# Substitutions in a nanobody against a Nitrospira PilZ domain-containing protein

Target, a PilZ domain-containing protein from Nitrospira: MGHASKFVIRTYHRIPVRCALYYMGGEFLGKGTVMNLSRNGFRVLGDHQVVPGMQLVVRLSLPDKDEPVEIQRVVVRWVRGLLFGAKVVTMSPEGEDRIGNFLSSRLRAYCAST

Starting nanobody, numbered sequentially along the chain: ELQLVESGGGLVQAGGSLTVSCAASGDTSSILIMGWSRQAPGKERELVAEIYIDGNKFYADTVKGRFTISRDNAKNTLYLQMNSLKPEDTAMYYCAAYIVEGGVLRKHWGQGTQVTVSG

Folding the sequences together gives this model.
């Protein structure tokens, strides 16, 4: 039986993207660009300084529709200037589906081009 | 407590214009996003437009090019200018404000103002 091996991407592999993002921590609104994305984390080049351990609410823009994906809680894992990495802590099943569909779509486009 | 009071609704002819307003009072310093949603009878509430405190805006596809959201930060007042109104724009229009509380984004609603488009 043939397996769909060209679709085997671990859920934690980061895919390069350029998606707009807002991140919010209490009294600030930061804006940035997601540089890579996986089901459980992402890298952001932002316009507002953050620190490791900081918890944020995120609104991520995806091209499938104008309504942003809300990620109810992420934690900042590392910071290099205005670049930071974040891990998803809490996200609705709907948000998980939208991100999953987006990542799968980019994988299928890659496979079709090869 | 944060309070949101909508006003400016009414009856308008198709093709006409109307501006609705939302006055925010109380603890407004933590508001990061304000917006308008609408609910027609028998339908679910739907997002119409949002404005972030940095001035960036979102519009539902059904209203793009016809509606303009704006905010006067000095007056803590949100506006929705509605042009080229259609009967399908008839709905109760609700103001919302979004605050991060306890690590989550919370939505606070006003009581709504009715917009009715005839003809």
């Amino acid at each position: 039986m043939g397996h769909a091996s060209k679709f085997v991407i671990r859920t934690y592999h980061r895919i390069p993207v350029r998606c707009a993002l807002y991140y919010m921590g209490g009294e600030f609104l930061g804006k940035g660009t997601v540089m890579n994305l996986s089901r459980n984390g992402f890298r952001v080049l932002g316009d507002h300084q953050v620190v490791p351990g900081m918890q944020l609410v995120v609104r991520l823009s995806l091209p499938d529709k104008d309504e942003p994906v809300e990620i109810q809680r992420v934690v900042v894992r590392w910071v290099r200037g205005l670049l930071f990495g974040a891990k998803v802590v809490t996200m609705s099943p709907e948000g998980e589906d939208r991100i999953g569909n987006f990542l799968s779509s980019r994988l299928r486009a890659y496979c079709a081009s090869t | 407590e944060l309070q949101l009071v909508e006003s400016g609704g009414g009856l308008v002819q198709a093709g006409g214009s109307l501006t609705v307003s939302c006055a925010a009072s109380g603890d407004t310093s933590s508001i990061l996003i304000m917006g308008w949603s609408r609910q027609a009878p028998g339908k679910e509430r739907e997002l119409v437009a949002e404005i972030y405190i940095d001035g960036n805006k979102f519009y539902a596809d059904t209203v793009k090019g016809r509606f303009t959201i704006s905010r006067d930060n000095a007056k803590n007042t949100l506006y929705l200018q509605m042009n080229s109104l259609k009967p399908e724009d008839t709905a109760m229009y609700y103001c919302a404000a979004y605050i991060v509380e306890g690590g989550v984004l919370r939505k606070h609603w006003g009581q709504g103002t009715q917009v009715t488009v005839s003809g």

All structures and binding effects described here were predicted by computation, and none was measured.

## Ile53→Arg/Tyr98→Ile/Val104→Arg

In the starting nanobody, the first reference, CDR2 Ile53 lay against target Leu29. In CDR3, Tyr98 rested on target Arg59 and Val104 grazed target Val57.

Predicted affinity increased greatly, and this candidate became the reference. Arg53 hydrogen-bonded to the backbone of target Glu27, Ile98 scarcely reached Arg59, and Arg104 sat near the similarly charged target Arg73. Binder Val100 gained contact with target Met24, while binder Asn56 stopped packing against target Tyr22. Arginine's long, hydrogen-donating side chain plausibly helped at position 53, but no substitution was isolated.

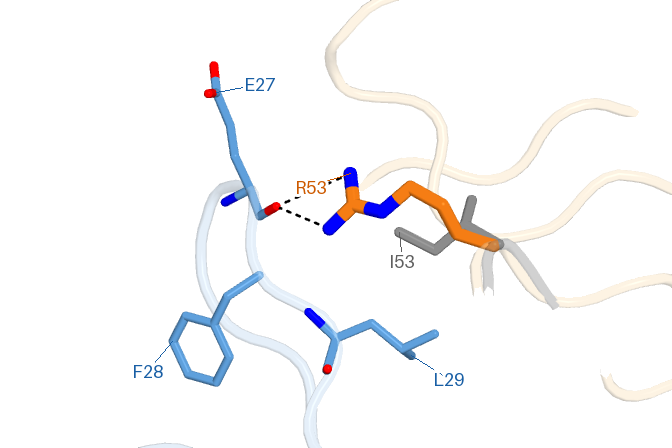
Ile53→Arg, with the old side chain gray, the new one orange, and target Glu27, Phe28 and Leu29 blue. Here and below, any dashes link polar atoms that lie close in one sampled model; a bond that most other predictions lack is treated as absent in the text.

## Phe58→Lys/Glu101→Arg

CDR2 Phe58 lay across target Asp66 and Glu67, whereas CDR3 Glu101 had no consistent partner. The candidate ranked far worse and could not be placed reliably on the target. Although lysine complements an acidic loop in charge, it may have been a poor replacement for the ring's broad surface. The charge reversal at 101 could also have been responsible.

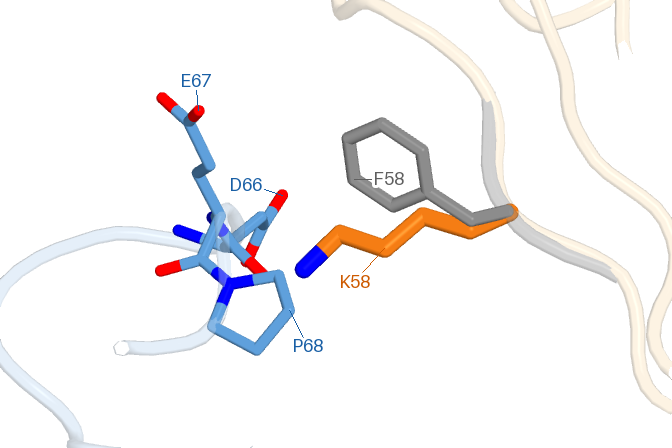
Phe58→Lys overlaid on the reference pose, beside target Asp66, Glu67 and Pro68.

## Leu32→Phe/Asn56→Thr/Arg104→Leu

CDR1 Leu32 contacted target Met24 and Glu27, CDR2 Asn56 hydrogen-bonded to target Tyr22, and CDR3 Arg104 neighboured target Arg73. Predicted binding was much weaker, with no dependable model of the complex. Phenylalanine may have crowded the Met24 patch, or threonine may have fallen short of Tyr22.

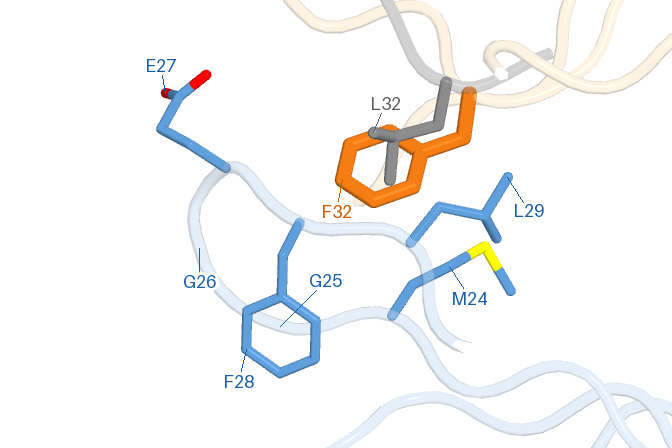
Leu32→Phe beside the target stretch from Met24 to Leu29.

## Arg104→Met

This substitution removed the binder's positive charge next to target Arg73. Predicted affinity was essentially unchanged, and the reference kept arginine. Met104 only brushed target Val57 and Arg73, suggesting a peripheral position where the like charges cost little.

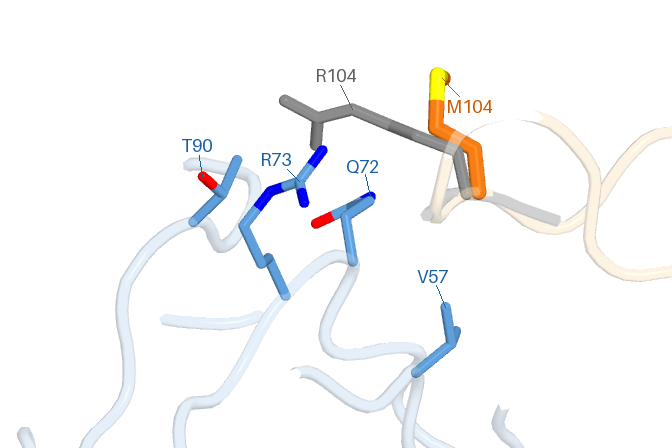
Arg104→Met with target Val57, Gln72, Arg73 and Thr90.

## Lys57→Ala

Binder Lys57, in CDR2, made no lasting contact with the target. The candidate ranked better and became the reference.

Alanine had no stable partner either, but packing appeared elsewhere: framework Leu47 met target Glu67, binder Arg53 met target Leu29, and binder Phe58 reached target Pro68. The benefit was therefore probably indirect, perhaps because removing a long, charged side chain let CDR2 settle closer.

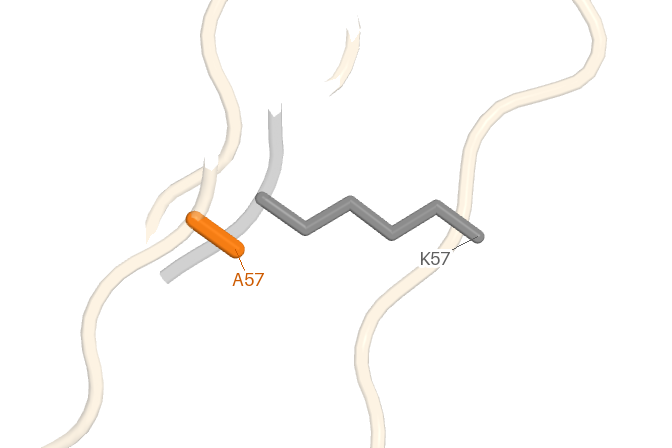
Lys57→Ala, with no target residue near enough to draw.

## Leu32→Ile/Phe58→Tyr/Val100→Trp

Binder Leu32 touched target Met24 and Glu27, Phe58 covered the target's Asp66–Pro68 loop, and CDR3 Val100 sat against target Met24 and Gly26. Predicted affinity decreased sharply.

Ile32 contacted target Met24 and Leu29, Tyr58 kept the loop contacts, and Trp100 additionally reached target Gly25 and Val57. However, binder Tyr52 and Arg53 lost their packing against target Arg59 and Leu29, respectively. The bulky tryptophan may have won its contacts by displacing CDR2, although the other substitutions could have contributed.

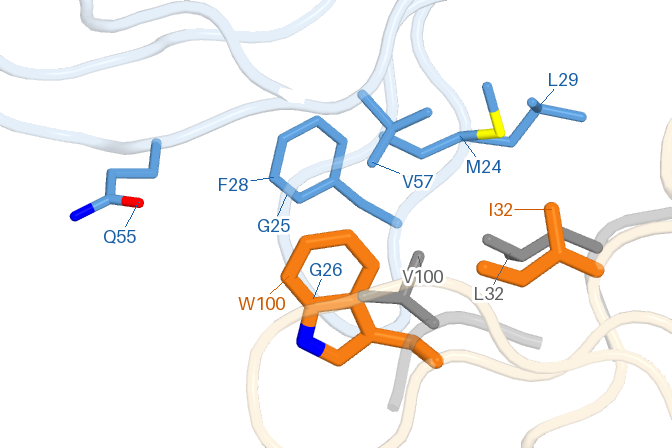
Val100→Trp and Leu32→Ile with target residues including Met24, Gly25, Gly26, Leu29 and Val57.

## Ile33→Tyr/Asn56→Trp/Leu105→Asn

CDR1 Ile33 skimmed target Met24 and Arg59, Asn56 hydrogen-bonded to target Tyr22, and CDR3 Leu105 rested on target Met24 and Val57. This combination ranked far worse, and its position on the target was uncertain. The large aromatics may not have fitted, and polar asparagine was probably ill suited to leucine's hydrophobic patch.

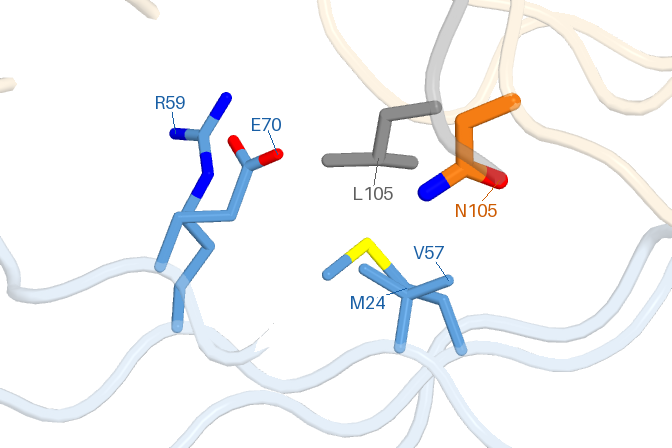
Leu105→Asn overlaid on the reference pose, with target Met24, Val57, Arg59 and Glu70.

## Ser29→Gly/Ile33→Val/Gly103→Tyr

In CDR1, Ser29 lacked a regular partner and Ile33 lightly touched target Met24 and Arg59. CDR3 Gly103 grazed target Val57 and Gln72. Predicted binding became far weaker, and no convincing arrangement emerged. Such sparse contacts did not explain the loss, though adding and removing glycines might have reshaped the loops.

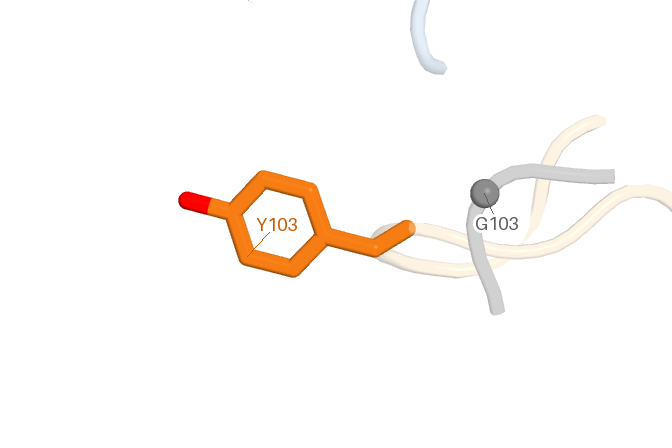
Gly103→Tyr overlaid on the reference pose, with no target residue close enough to show.

## Tyr52→Ile/Asp54→Asn/Gly103→Leu

CDR2 Tyr52 nestled against target Tyr22, Leu29 and Arg59. Nearby Asp54 packed against and hydrogen-bonded to Tyr22 and formed a salt bridge with target Lys31, while Gly103 just reached target Val57 and Gln72.

A large decrease in predicted affinity followed, leaving the binding mode unresolved. Losing the aromatic ring and the negative charge was a plausible cause, but replacing Gly103 may again have mattered.

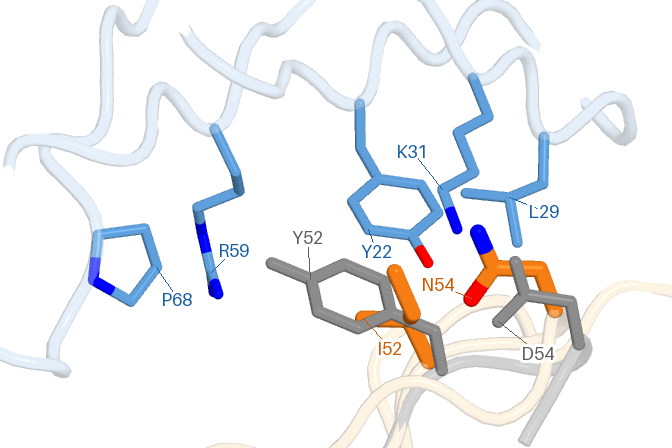
Tyr52→Ile and Asp54→Asn overlaid on the reference pose, with target Tyr22, Leu29, Lys31, Arg59 and Pro68.

## Leu32→Ser

Binder Leu32 leaned on target Met24 and Glu27. With serine there, predicted binding was weaker.

Ser32 made only glancing contact with target Met24, Phe28 and Leu29. CDR3 contacts shifted too: Val100 traded target Gly26 for Gly25, and Leu105 traded target Met24 for Glu70. Leucine's nonpolar bulk thus appeared both to cover Met24 and to support the packing around it.

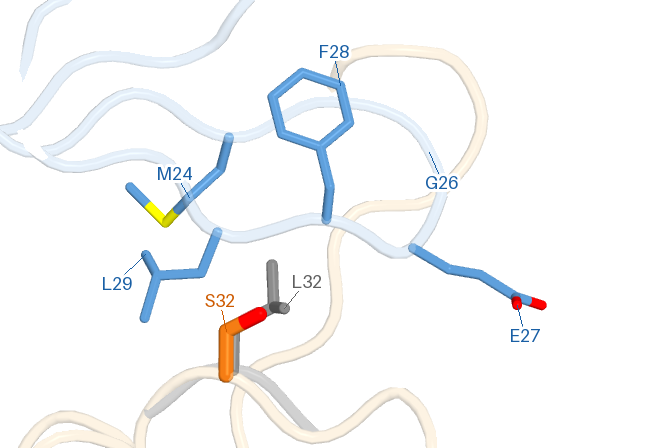
Leu32→Ser with target Met24, Gly26, Glu27, Phe28 and Leu29.

## Arg53→Ile/Asn56→Glu/Phe58→Ile

Within CDR2, Arg53 engaged target Leu29 and the Glu27 backbone, Asn56 hydrogen-bonded to target Tyr22, and Phe58 spanned target Asp66–Pro68. The candidate ranked far worse, without a trustworthy placement. Isoleucine's side chain could supply neither arginine's hydrogen bond nor phenylalanine's flat face, and Glu56 may have been unfavorable near the acidic loop.

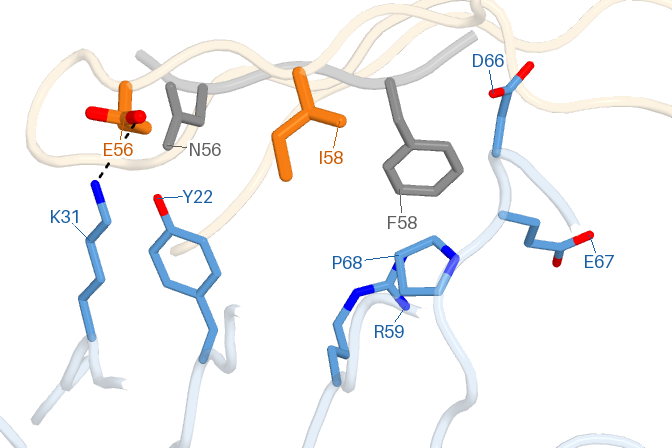
Phe58→Ile and Asn56→Glu with target Tyr22, Lys31, Arg59 and Asp66–Pro68.

## Glu50→Ser/Arg53→Met

CDR2 Glu50 formed a salt bridge with target Arg59, while Arg53 touched target Leu29 and hydrogen-bonded to the Glu27 backbone. Predicted affinity decreased steeply, and the complex could not be modelled with confidence. Serine lacks the charge and methionine the side-chain donor, so either lost interaction might have accounted for the result.

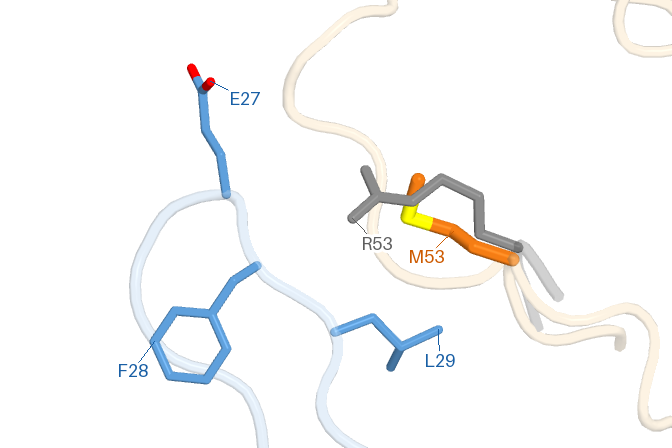
Arg53→Met overlaid on the reference pose, beside target Glu27, Phe28 and Leu29.

## Arg53→Glu/Val100→Tyr

Binder Arg53 held the target's Glu27 backbone and Leu29, and Val100 adjoined target Met24 and Gly26. The pair gave much weaker predicted binding and no reliable orientation. Glutamate may have been repelled by Glu27, while tyrosine, like tryptophan earlier, may have been too large for position 100.

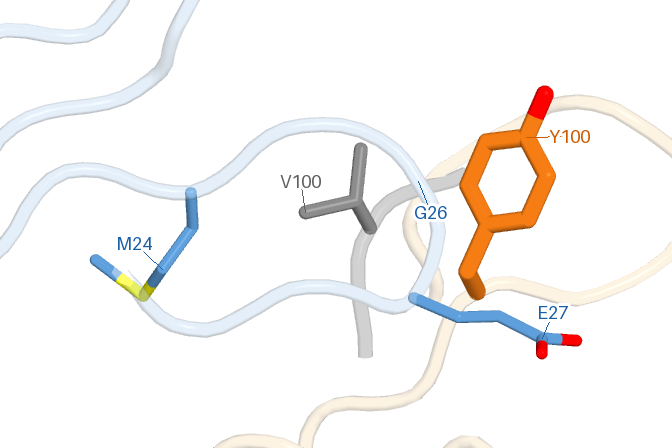
Val100→Tyr overlaid on the reference pose, with target Met24, Gly26 and Glu27.

## Asn56→Ala/Val100→Ser

Smaller residues replaced binder Asn56, the hydrogen-bond partner of target Tyr22, and Val100, which touched target Met24 and Gly26. The candidate ranked far worse.

Ala56 hardly reached Tyr22. Ser100 contacted target Gly26 and Glu27 and hydrogen-bonded to the Gly26 backbone. That new bond apparently did not compensate for losing the Tyr22 bond and valine's nonpolar contact with Met24.

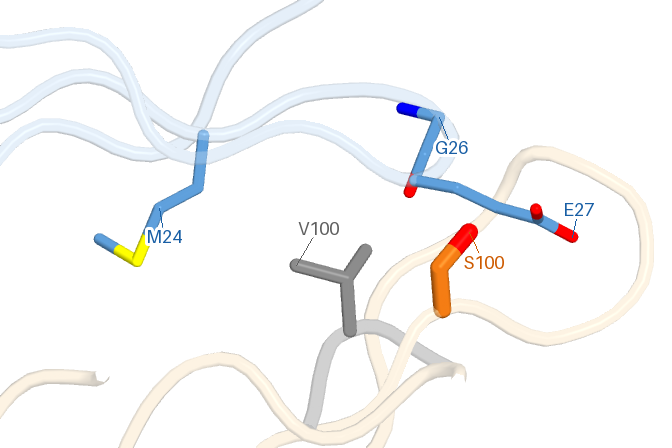
Val100→Ser beside target Met24, Gly26 and Glu27.

## Leu32→Pro/Phe58→Gly/Leu105→Asp

Binder Leu32 and Leu105 shared target Met24 and also touched Glu27 and Val57, respectively, while Phe58 lay along target Asp66–Pro68. Predicted binding was far weaker, with no well-defined complex. Proline and glycine probably sacrificed packing and disturbed their loops, and aspartate would have brought a charge to a nonpolar surface.

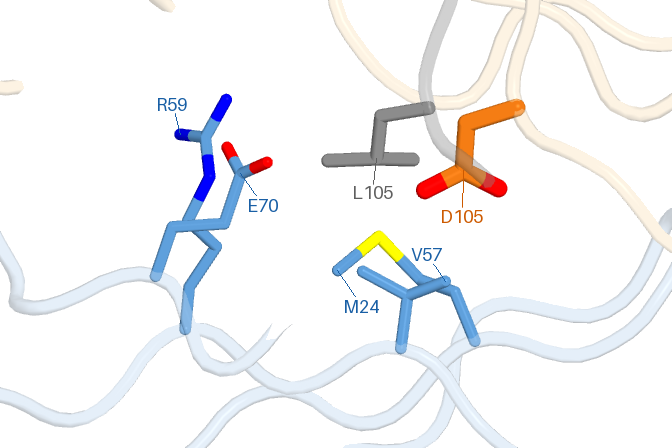
Leu105→Asp overlaid on the reference pose, with target Met24, Val57, Arg59 and Glu70.

## Thr28→Ile/Lys107→Arg

Neither CDR1 Thr28 nor CDR3 Lys107 contacted the target consistently. Predicted affinity increased, and both substitutions entered the reference. Ile28 still had no regular partner, and Arg107 lay near target Arg59, a normally unfavorable pairing. The contacts did not explain the gain.

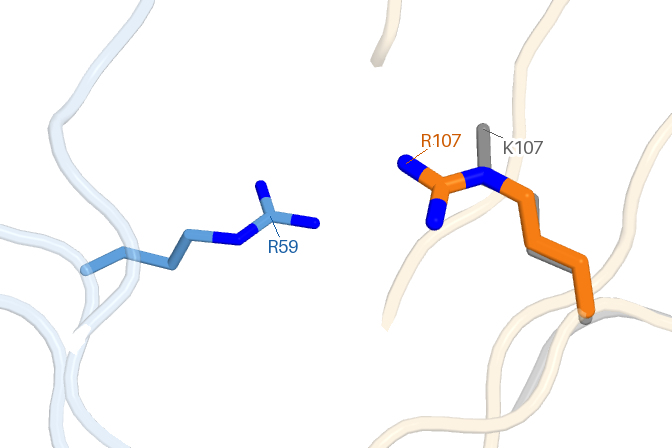
Lys107→Arg beside target Arg59.

## Thr28→Ile/Ile53→Arg/Lys57→Ala/Tyr98→Ile/Val104→Arg/Lys107→Arg together

The best design overall carried these substitutions, ranked far better than the start, and had a confidently modelled interface.

Final sequence: ELQLVESGGGLVQAGGSLTVSCAASGDISSILIMGWSRQAPGKERELVAEIYRDGNAFYADTVKGRFTISRDNAKNTLYLQMNSLKPEDTAMYYCAAIIVEGGRLRRHWGQGTQVTVSG

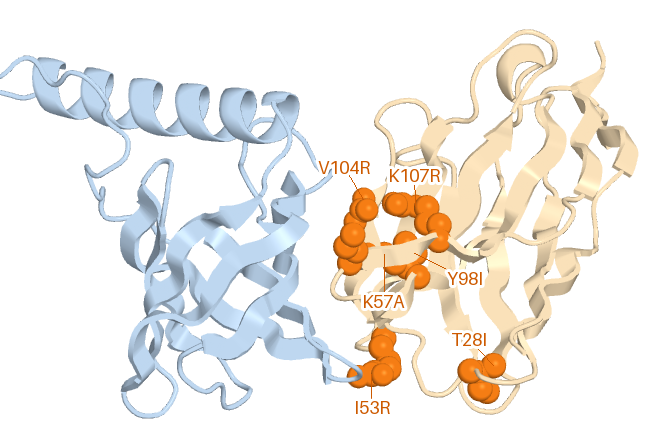
The final complex, with the target pale blue, the binder pale orange and side chains differing from the start as orange spheres.

## What the predictions favored

CDR2 carried much of the modelled interface. The predictions favored an acid at binder position 50 facing target Arg59, an aromatic at 52 against target Tyr22, Leu29 and Arg59, and arginine at 53 reaching the target's Glu27 backbone. Binder Asp54 and Asn56 supplied hydrogen bonds to Tyr22. Phe58 covered the target's Asp66–Pro68 loop, where Asp66 also formed a salt bridge with framework Lys64 and a hydrogen bond with the backbone of binder Tyr59.

Around target Met24, the predictions favored medium-sized aliphatic side chains at binder positions 32, 100 and 105. Away from direct contact, alanine was preferred to lysine at 57, while the peripheral position 104 accepted arginine or methionine. Only positions 32, 57 and 104 were tested alone, so the other preferences remained inferences from combined substitutions.

The predictions argued against polar residues on the Met24 patch, large aromatics at binder position 100, bulky replacements for Gly103, and stripping CDR2 of its rings, charged contacts or hydrogen bonds.